Q: A lone glutamate is the only acidic residue in a largely helical site on our target, the Bacillibactin transport regulator of Sphingobacterium spiritivorum. The binder is an antibody Fv.

Target: MVRAITGQSASNFIYQHLLAEAKSNLVQSDDTIAQIAARLRFSDQSYFGRFFRKHAGMTPAQFRQQHTQAI

Starting binder: VH: QVQLVQSGAEVKKPGASVKVSCKASGYNFRFFLINWVRQAPGQGLEWMGWIFPGIGETNYAQKVQGRVTMTADTSTSTAYMDLRSLRSDDTAVYYCARFPLTGATSEEFLKSVWGQGTTVTVSS VL: DIVMTQTPLSLSVTPGQPASISCKSSQSLLDSNGNTHLYWYLQKPGQPPQLLIYEVSNRASGVPDRFSGSGSGTDFTLKISRVEAEDVGIYYCMQGLNVPFTFGQGTKVEIK

In silico complex, binder last:
């Protein structure tokens, strides 16, 4: 059973889960970046953008563009 | 606006069980750990475990492993802590809490909130 | 388990004077990303704990600037530059690096 056993591991676990949800919303819906940020309880789009860039390595818009064009 | 509201005080006999509820509001319950911490009378704080409500994953302190079950109901945004085979040294105030996430820069992930506490008294 | 040791366990302070609380961990609280998992809480009489300092030195929202945290590795300090009446309570350090998350014994701060 894979389980977080440290505070760092728990934080990474949560961030990875949150990032996966963000990626799913970006690819599987036409919602605006602002709408996705609000659904995931970010205080505003700027904070969501910084979170997403930090953990995904690119902006939400770039990610959506790359993954919709790949289809 | 982020709030954790707990169920009321309980008086139990040794060998019984107690189930404490913790209702969350003001944030997306699925995405943040709920920690359970207890405090015996006149004593310090003791971490009991956490649950990640989004997928139901748990981690329990070894001292209570086997006697505790932590669950979450995402439809009601409520976490539960069920402690079985109660002993007199389980007498404590039980807190649910959201801790800040390490390495976060967003204010939403740095919020810390504790429930008001639930007094559980175990006496014969 | 990581043991957190606080000193002193009790502190009686004249209003307006500084206070200093030490917290030592049995192992480094630094993670591989450079974050240090050390937190300070205040539990005022009759209340649940409230966060004062996260990650060694960062004040939580709404915490007055008379509270400051410092330290690294295994040695940490909370300072109150001028103790006020509302600062009365029990101060706890906590490590969030490894489960089980653990707290110091607490330092009771009183006004004399």
């Amino acid at each position: 059973m894979v389980r977080a056993i440290t505070g760092q591991s728990a934080s990474n676990f949560i961030y990875q889960h949150l990032l996966a949800e963000a990626k799913s919303n970006l690819v599987q819906s036409d919602d605006t970046i602002a709408q996705i940020a609000a659904r995931l309880r970010f205080s505003d789009q700027s904070y969501f953008g910084r979170f997403f860039r930090k953990h995904a390595g690119m902006t939400p818009a770039q990610f959506r563009q790359q993954h919709t064009q790949a289809i | 606006q982020v709030q954790l509201v707990q169920s009321g005080a309980e008086v139990k006999k040794p060998g019984a069980s107690v189930k404490v509820s913790c209702k969350a509001s003001g944030y997306n319950f699925r995405f943040f750990l709920i920690n359970w911490v207890r405090q015996a009378p006149g004593q310090g704080l003791e971490w009991m475990g956490w649950i990640f409500p989004g997928i139901g994953e748990t981690n329990y302190a070894q001292k209570v492993q086997g006697r505790v079950t932590m669950t979450a109901d995402t439809s009601t945004s409520t976490a539960y802590m069920d402690l079985r085979s109660l002993r007199s040294d389980d007498t404590a105030v039980y807190y649910c809490a959201r801790f800040p996430l390490t390495g976060a820069t967003s204010e939403e992930f740095l919020k810390s909130v504790w429930g008001q506490g639930t007094t559980v008294t175990v006496s014969s | 388990d990581i043991v957190m040791t606080q000193t002193p366990l009790s502190l009686s302070v004249t209003p307006g004077q500084p206070a200093s609380i030490s917290c030592k961990s049995s192992q480094s609280l630094l993670d591989s990303n450079g974050n240090t998992h050390l937190y300070w809480y205040l539990q005022k009489p009759g209340q649940p704990p409230q966060l004062l300092i996260y990650e060694v030195s960062n004040r939580a929202s709404g915490v007055p600037d008379r509270f400051s945290g410092s330290g690294s590795g295994t040695d940490f300090t909370l300072k109150i530059s001028r103790v006020e009446a509302e600062d009365v309570g029990i101060y706890y350090c906590m490590q969030g690096l490894n489960v089980p998350f653990t707290f110091g014994q607490g330092t009771k701060v009183e006004i004399k």

How should I read what follows?

A: Every structure and outcome is computed, with nothing measured in a lab. H: and L: mark the binder's heavy and light chains, numbered sequentially along each, and unprefixed residues are the target's. Each mutant is built on and compared with the template, the best design so far.

Q: The starting binder has no reliable pose, so its contacts are unknown. Does H:Thr105Ile + L:Leu38Phe + L:Gly96Asp reduce affinity?

A: No, predicted affinity seems steady. The mutant has no reliable pose either, and the template stays.

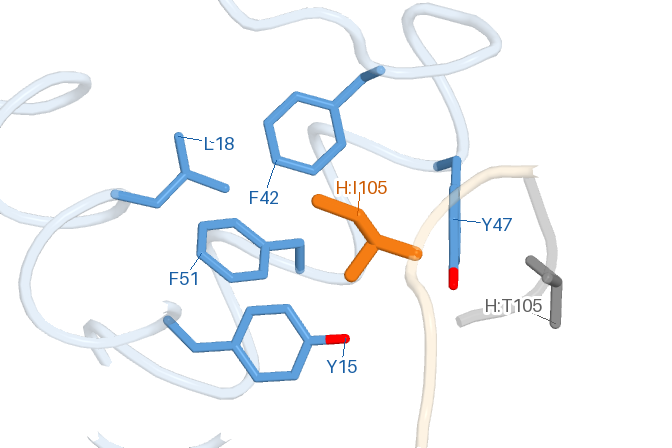
H:Thr105Ile near Tyr15, Phe42 and Phe51, with the old binder laid onto the new pose, the old side chain gray, the new one orange and target residues blue. Throughout, dashed lines are the polar contacts of just the one model drawn; a bond that most other predictions lack is treated as absent in the text.

Q: From the same start, predict the effect of H:Phe52Ile + L:Leu97Tyr on complex formation.

A: It is predicted to be favoured, and this becomes the template. A defined pose appears, with H:Ile52 against Phe13 and L:Tyr97 hydrogen-bonded to Gly7, backbone to backbone. Either substitution could be responsible.

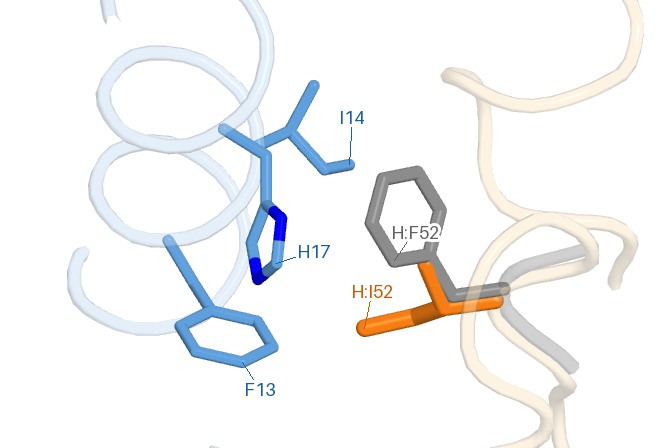
H:Phe52Ile with Phe13, Ile14 and His17.

Q: H:Phe31 lies against His17, Leu18 and Glu21, H:Thr105 meets Lys54, and H:Glu108 grazes Arg41. Assume H:Phe31Leu + H:Thr105Pro + H:Glu108Leu. Does binding drop?

A: Yes, it is predicted to drop, and the pose shifts. H:Leu31 moves to Leu40, H:Leu108 meets Arg41, and H:Pro105 lies on Phe42 and Tyr47 while its backbone bonds to Ser43. These gains apparently fail to offset lost contacts, including the H:Thr102 hydrogen bond to Ser11.

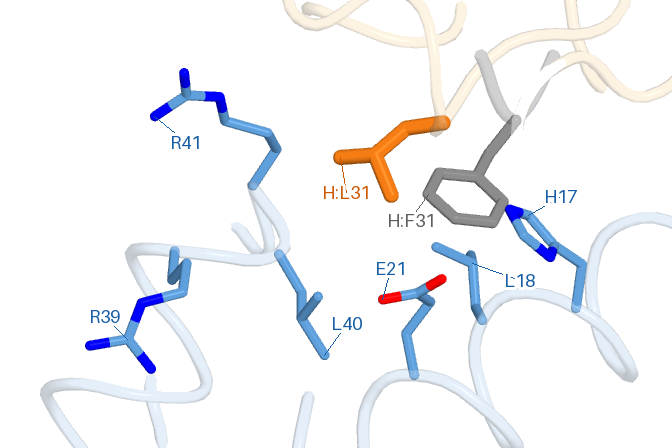
H:Phe31Leu with His17, Leu18, Glu21 and Leu40.

Q: Beside H:Phe31, H:Arg30 forms a salt bridge with Glu21, while the H:Ala104 backbone bonds to Tyr15. Does H:Arg30Tyr + H:Phe31Met + H:Ala104Val improve recognition?

A: No, predicted recognition worsens sharply, leaving no dependable pose. Tyrosine lacks the charge to pair with Glu21, which may be part of the cause.

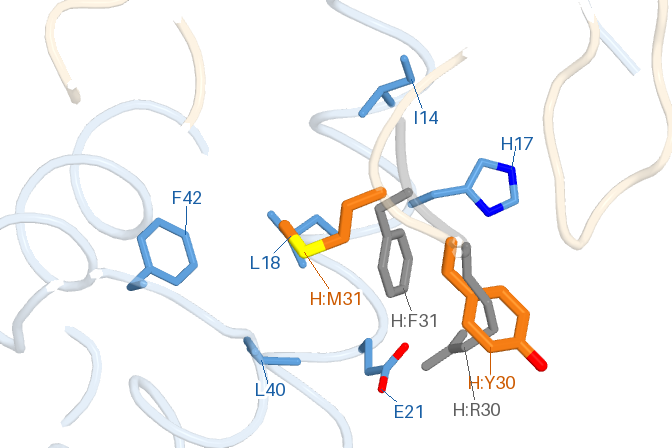
H:Phe31Met and H:Arg30Tyr near His17, Leu18 and Glu21, laid onto the template's pose.

Q: H:Ile55 touches Phe13, and H:Asn59 bonds to the Ala4 backbone. Would H:Phe31Met + H:Ile55Phe + H:Asn59Asp help or hurt?

A: Hurt, by prediction, and the pose becomes uncertain. The H:Phe31 ring is gone again, and aspartate cannot donate a hydrogen bond as asparagine can. Either might matter.

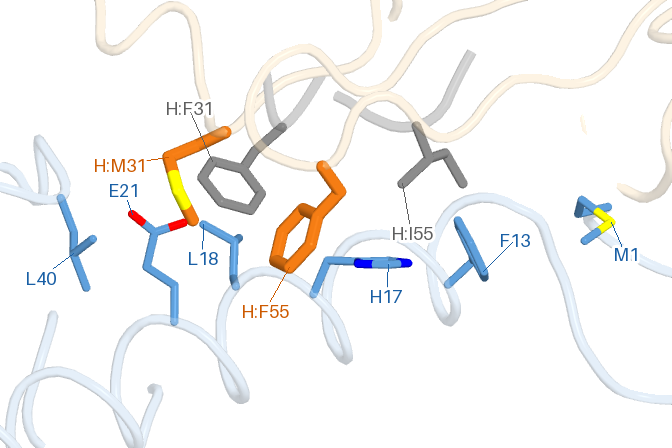
H:Phe31Met and H:Ile55Phe with Phe13, His17, Leu18 and Glu21.

Q: H:Asn28 rests on Arg41 and L:Asp31 on Gln8. Does H:Asn28Thr + H:Phe31Leu + L:Asp31Ile reduce affinity?

A: Yes, predicted affinity falls steeply, with no clear pose. Contacts on both chains change together, so the cause cannot be pinned down.

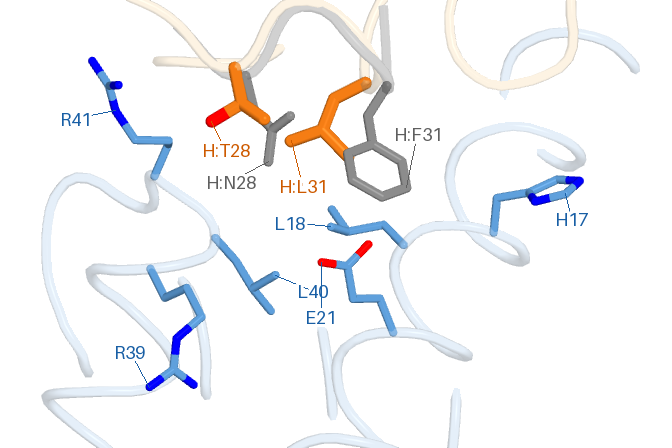
H:Phe31Leu and H:Asn28Thr near His17, Glu21 and Arg41, laid onto the template's pose.

Q: L:Asn33 brushes Gln8 too. Predict the outcome of L:Asp31Ile + L:Asn33Ser.

A: Complex formation is predicted to be strongly disfavoured, with no settled pose. The heavy chain is unchanged, so this light-chain loop seems to matter, perhaps by giving the Gln8 amide polar surroundings.

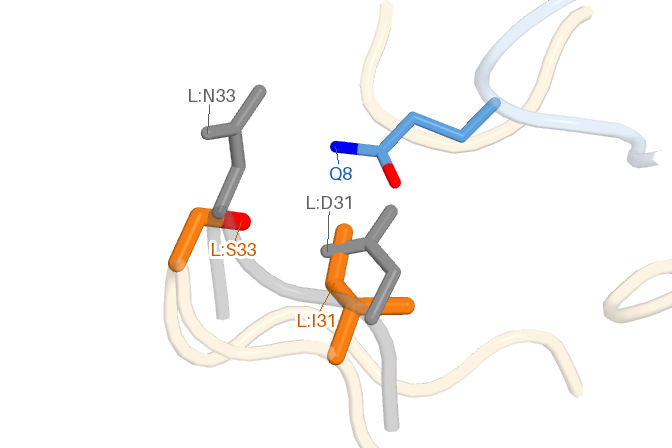
L:Asp31Ile and L:Asn33Ser near Gln8, laid onto the template's pose.

Q: L:Gly96 shares a backbone hydrogen bond with Gly7. Assume L:Gly96Asp alone. Does binding drop?

A: Yes, it is predicted to drop greatly, and the pose is lost. Aspartate can make the same backbone bond, so the contacts offer no explanation.

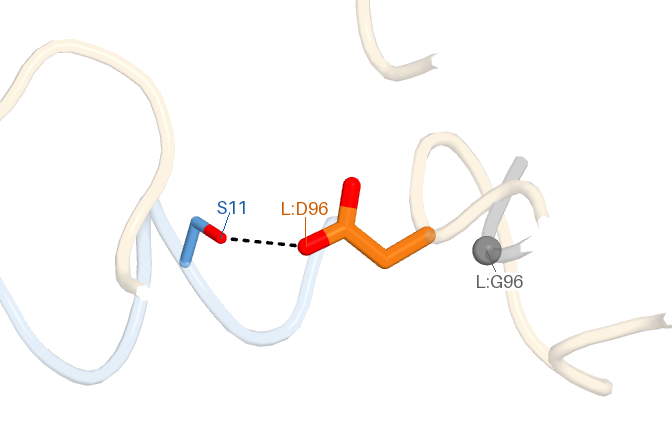
L:Gly96Asp with Ser11.

Q: H:Ile52 touches Phe13, and the H:Gly103 backbone bonds to Lys54. Does H:Ile52Phe + H:Gly103Asp + L:Gly96Asp improve recognition?

A: Yes, predicted recognition improves greatly, giving a new template. The restored H:Phe52 spans Phe13, Ile14 and His17, both aspartates keep the glycines' backbone bonds, and H:Thr105 gains Phe51. The broader ring and a negative charge near Lys54 may help, though neither is isolated. The effect of L:Asp96 evidently depends on its companions.

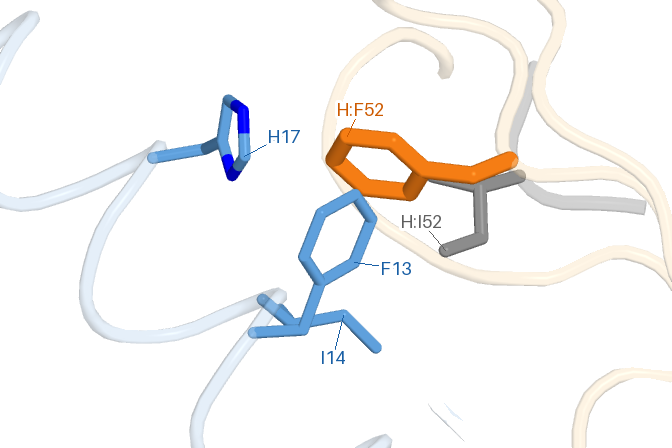
H:Ile52Phe with Phe13, Ile14 and His17.

Q: H:Tyr27 grazes Arg41, H:Asn28 skims Arg39 to Arg41, and H:Thr105 sits on Phe51. Would H:Tyr27Asp + H:Asn28Arg + H:Thr105Ser help or hurt?

A: Hurt badly, the prediction says. Yet H:Asp27 forms a salt bridge with Arg41, H:Arg28 bonds to the Leu40 and Arg41 backbone, and H:Ser105 keeps Phe51. These contacts do not account for the loss, though the tyrosine may have supported its own loop.

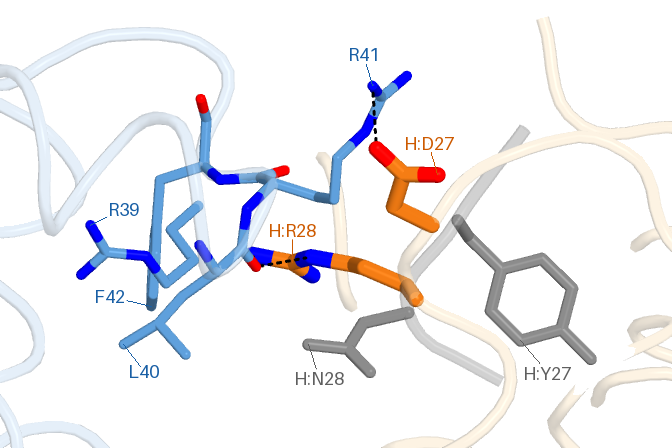
H:Asn28Arg and H:Tyr27Asp with Arg39, Leu40 and Arg41.

Q: H:Ser106 has no consistent contact, L:Ser32 hydrogen-bonds to Gln8, and L:Val99 holds Ile5 by packing and a backbone bond. Does H:Ser106Phe + L:Ser32Leu + L:Val99Arg reduce affinity?

A: Yes, predicted affinity decreases sharply. H:Phe106 reaches Tyr47, Arg50 and Phe51, but L:Leu32 only brushes Gln8, L:Arg99 lets go of Ile5, and L:Asp31 and L:His37 lose Gln8. The weakened light-chain grip probably outweighs the new aromatic packing.

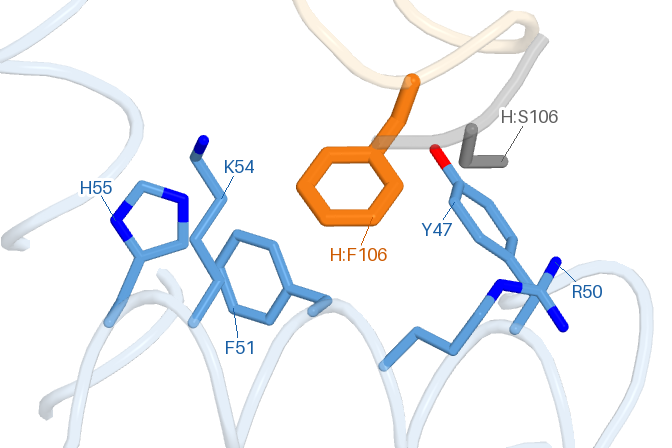
H:Ser106Phe with Tyr47, Arg50 and Phe51.

Q: The H:Asp103 backbone bonds to Lys54, and H:Glu108 grazes Arg41. Predict the outcome of H:Asp103His + H:Glu108Leu.

A: Complex formation is predicted to be heavily disfavoured, with no trustworthy pose. Removing two negative charges near basic target residues is a plausible cause.

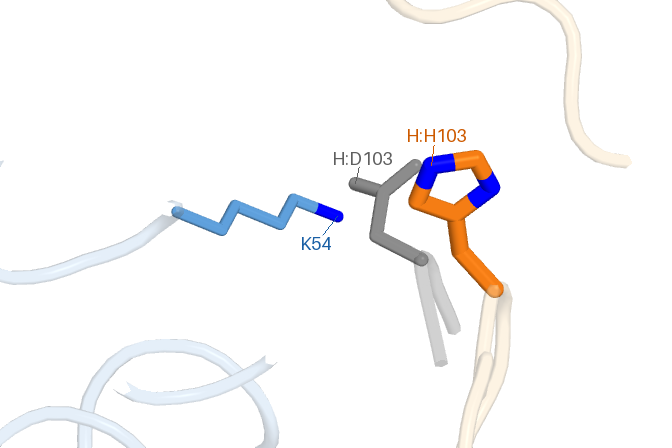
H:Asp103His with Lys54.

Q: H:Gly26 skims Arg41, L:Asp31 rests on Gln8, and L:Tyr97 lightly touches Ile5 to Gly7. Assume H:Gly26Asp + L:Asp31Gln + L:Tyr97Gln. Does binding drop?

A: Yes, a large drop is predicted, and no clear pose remains. Glutamine is polar, so polarity alone may not suffice in place of L:Asp31, but the other substitutions cloud that inference.

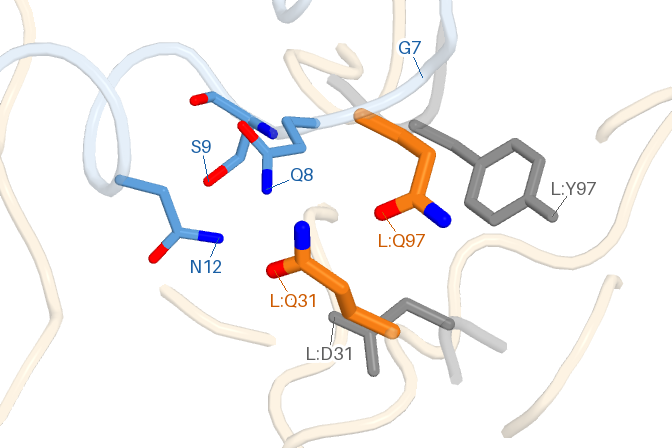
L:Tyr97Gln and L:Asp31Gln with Gly7, Gln8, Ser9 and Asn12.

Q: H:Phe109 nestles among Tyr15, Leu18, Phe42 and Phe51. Does H:Phe109Ala improve recognition?

A: No, predicted recognition worsens greatly. Alanine only grazes Tyr15, and H:Thr105 loses Phe51. A methyl group presumably leaves empty the hydrophobic pocket that the ring filled.

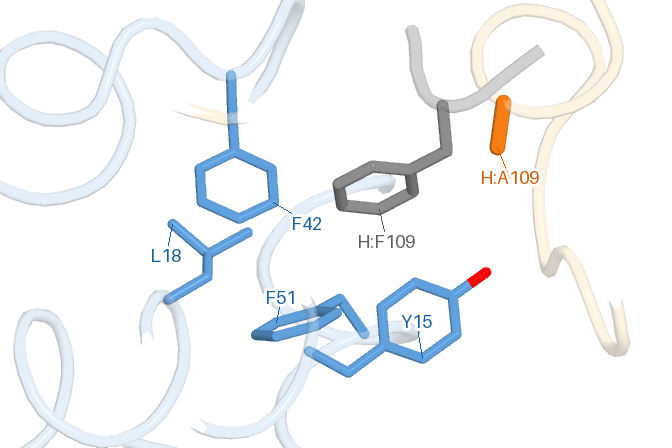
H:Phe109Ala with Tyr15, Leu18, Phe42 and Phe51.

Q: H:Glu107 makes no lasting contact. Would H:Glu107Pro help or hurt?

A: It is predicted to help, and becomes the template. H:Pro107 lies against Tyr47, and H:Ser106 gains Phe42. Proline often stacks well on aromatic rings, and it may also stiffen this loop in a useful shape.

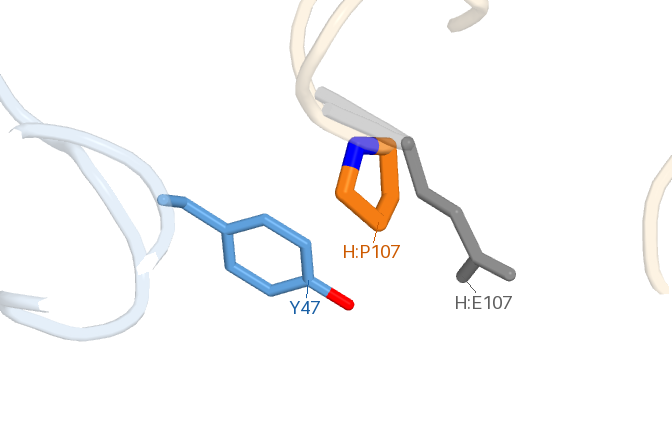
H:Glu107Pro with Tyr47.

Q: H:Phe32 just brushes Ile14, and H:Pro107 sits on Tyr47. Does H:Phe32Leu + H:Pro107Asp reduce affinity?

A: Yes, predicted affinity decreases greatly. H:Leu32 still brushes Ile14, but H:Asp107 hardly reaches Tyr47. Like the earlier glutamate, aspartate seems a poor partner for that ring, although H:Phe32Leu could contribute too.

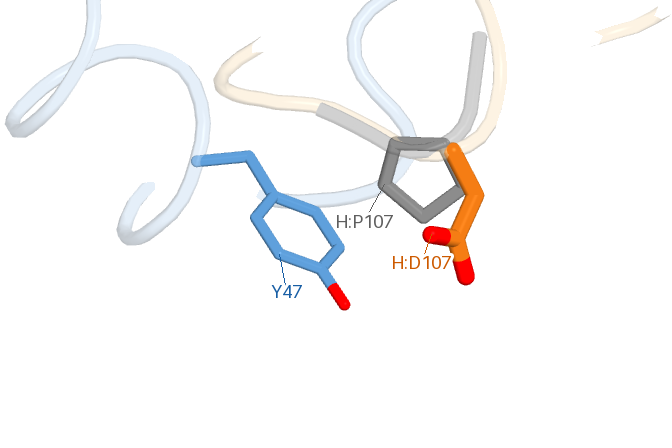
H:Pro107Asp with Tyr47.

Q: H:Phe31 still covers His17, Leu18 and Glu21. Predict the outcome of H:Phe31Ala alone.

A: Complex formation is predicted to be disfavoured. Alanine merely grazes Ile14, and H:Arg30 loses its salt bridge to Glu21. The ring seems both to cover the helix and to position its neighbour.

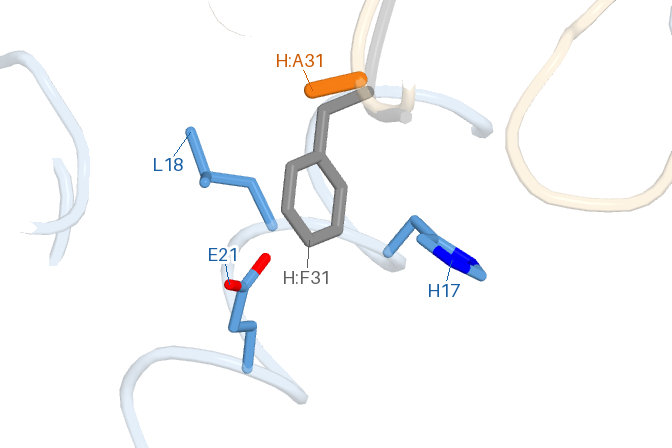
H:Phe31Ala with His17, Leu18 and Glu21.

Q: H:Ser106 now touches Phe42 and Tyr47, and H:Phe31 has those same three partners. Assume H:Phe31Trp + H:Ser106Gly. Does binding drop?

A: Yes, it is predicted to drop. H:Trp31 keeps only His17, the Glu21 salt bridge breaks again, and H:Gly106 scarcely meets Tyr47. Tryptophan may be too bulky here, or glycine may loosen its loop.

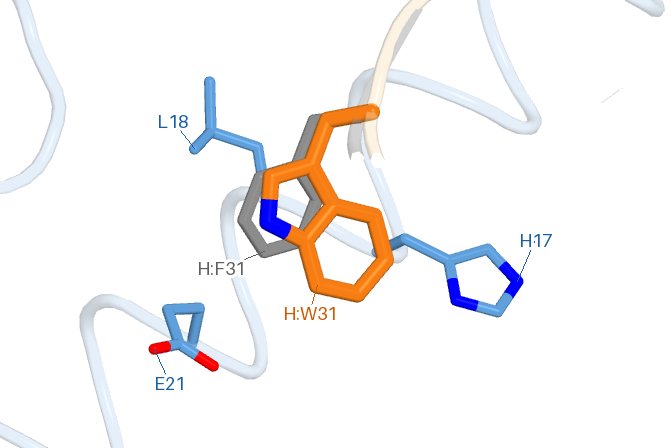
H:Phe31Trp with His17, Leu18 and Glu21.

Q: Which design comes out best?

A: The H:Glu107Pro template, predicted to bind far better than the start, with a well-defined interface. It carries H:Gly103Asp + H:Glu107Pro + L:Gly96Asp + L:Leu97Tyr, with H:Phe52 back as it began.

Final binder: VH: QVQLVQSGAEVKKPGASVKVSCKASGYNFRFFLINWVRQAPGQGLEWMGWIFPGIGETNYAQKVQGRVTMTADTSTSTAYMDLRSLRSDDTAVYYCARFPLTDATSPEFLKSVWGQGTTVTVSS VL: DIVMTQTPLSLSVTPGQPASISCKSSQSLLDSNGNTHLYWYLQKPGQPPQLLIYEVSNRASGVPDRFSGSGSGTDFTLKISRVEAEDVGIYYCMQDYNVPFTFGQGTKVEIK

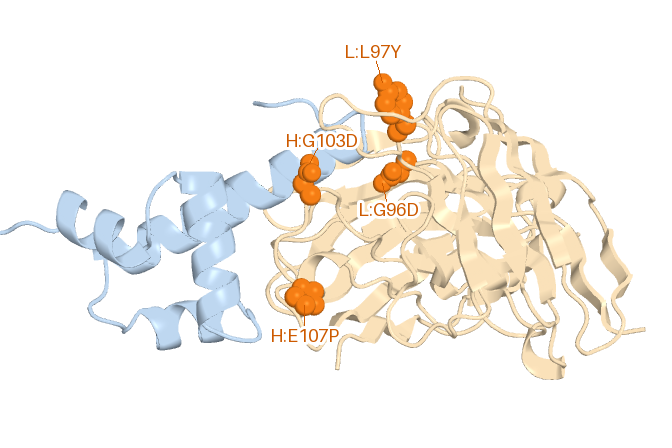
The whole final complex, with the target pale blue, the binder pale orange and side chains that differ from the start as orange spheres.

Q: What does this target want from a binder?

A: The predictions favour hydrophobic rings fitted to its helices. Single substitutions support H:Phe109 among Tyr15, Leu18, Phe42 and Phe51, H:Phe31 over His17, Leu18 and Glu21, and H:Pro107 on Tyr47. Evidence from combined substitutions points to H:Phe52 across Phe13, Ile14 and His17, a positive H:Arg30 opposite Glu21, and a negative H:Asp103 near Lys54. On the light chain, the predictions favour small polar L:Asp31 and L:Ser32 around Gln8, L:Val99 against Ile5, and a backbone bond from position 96 to Gly7.

They argue against shrinking H:Phe31 or H:Phe109, placing an acid at H:107, or giving up the light-chain contacts for new packing elsewhere. Extra contacts do not guarantee better predicted binding, and a substitution that is harmful alone, like L:Gly96Asp, can still belong to a favoured combination.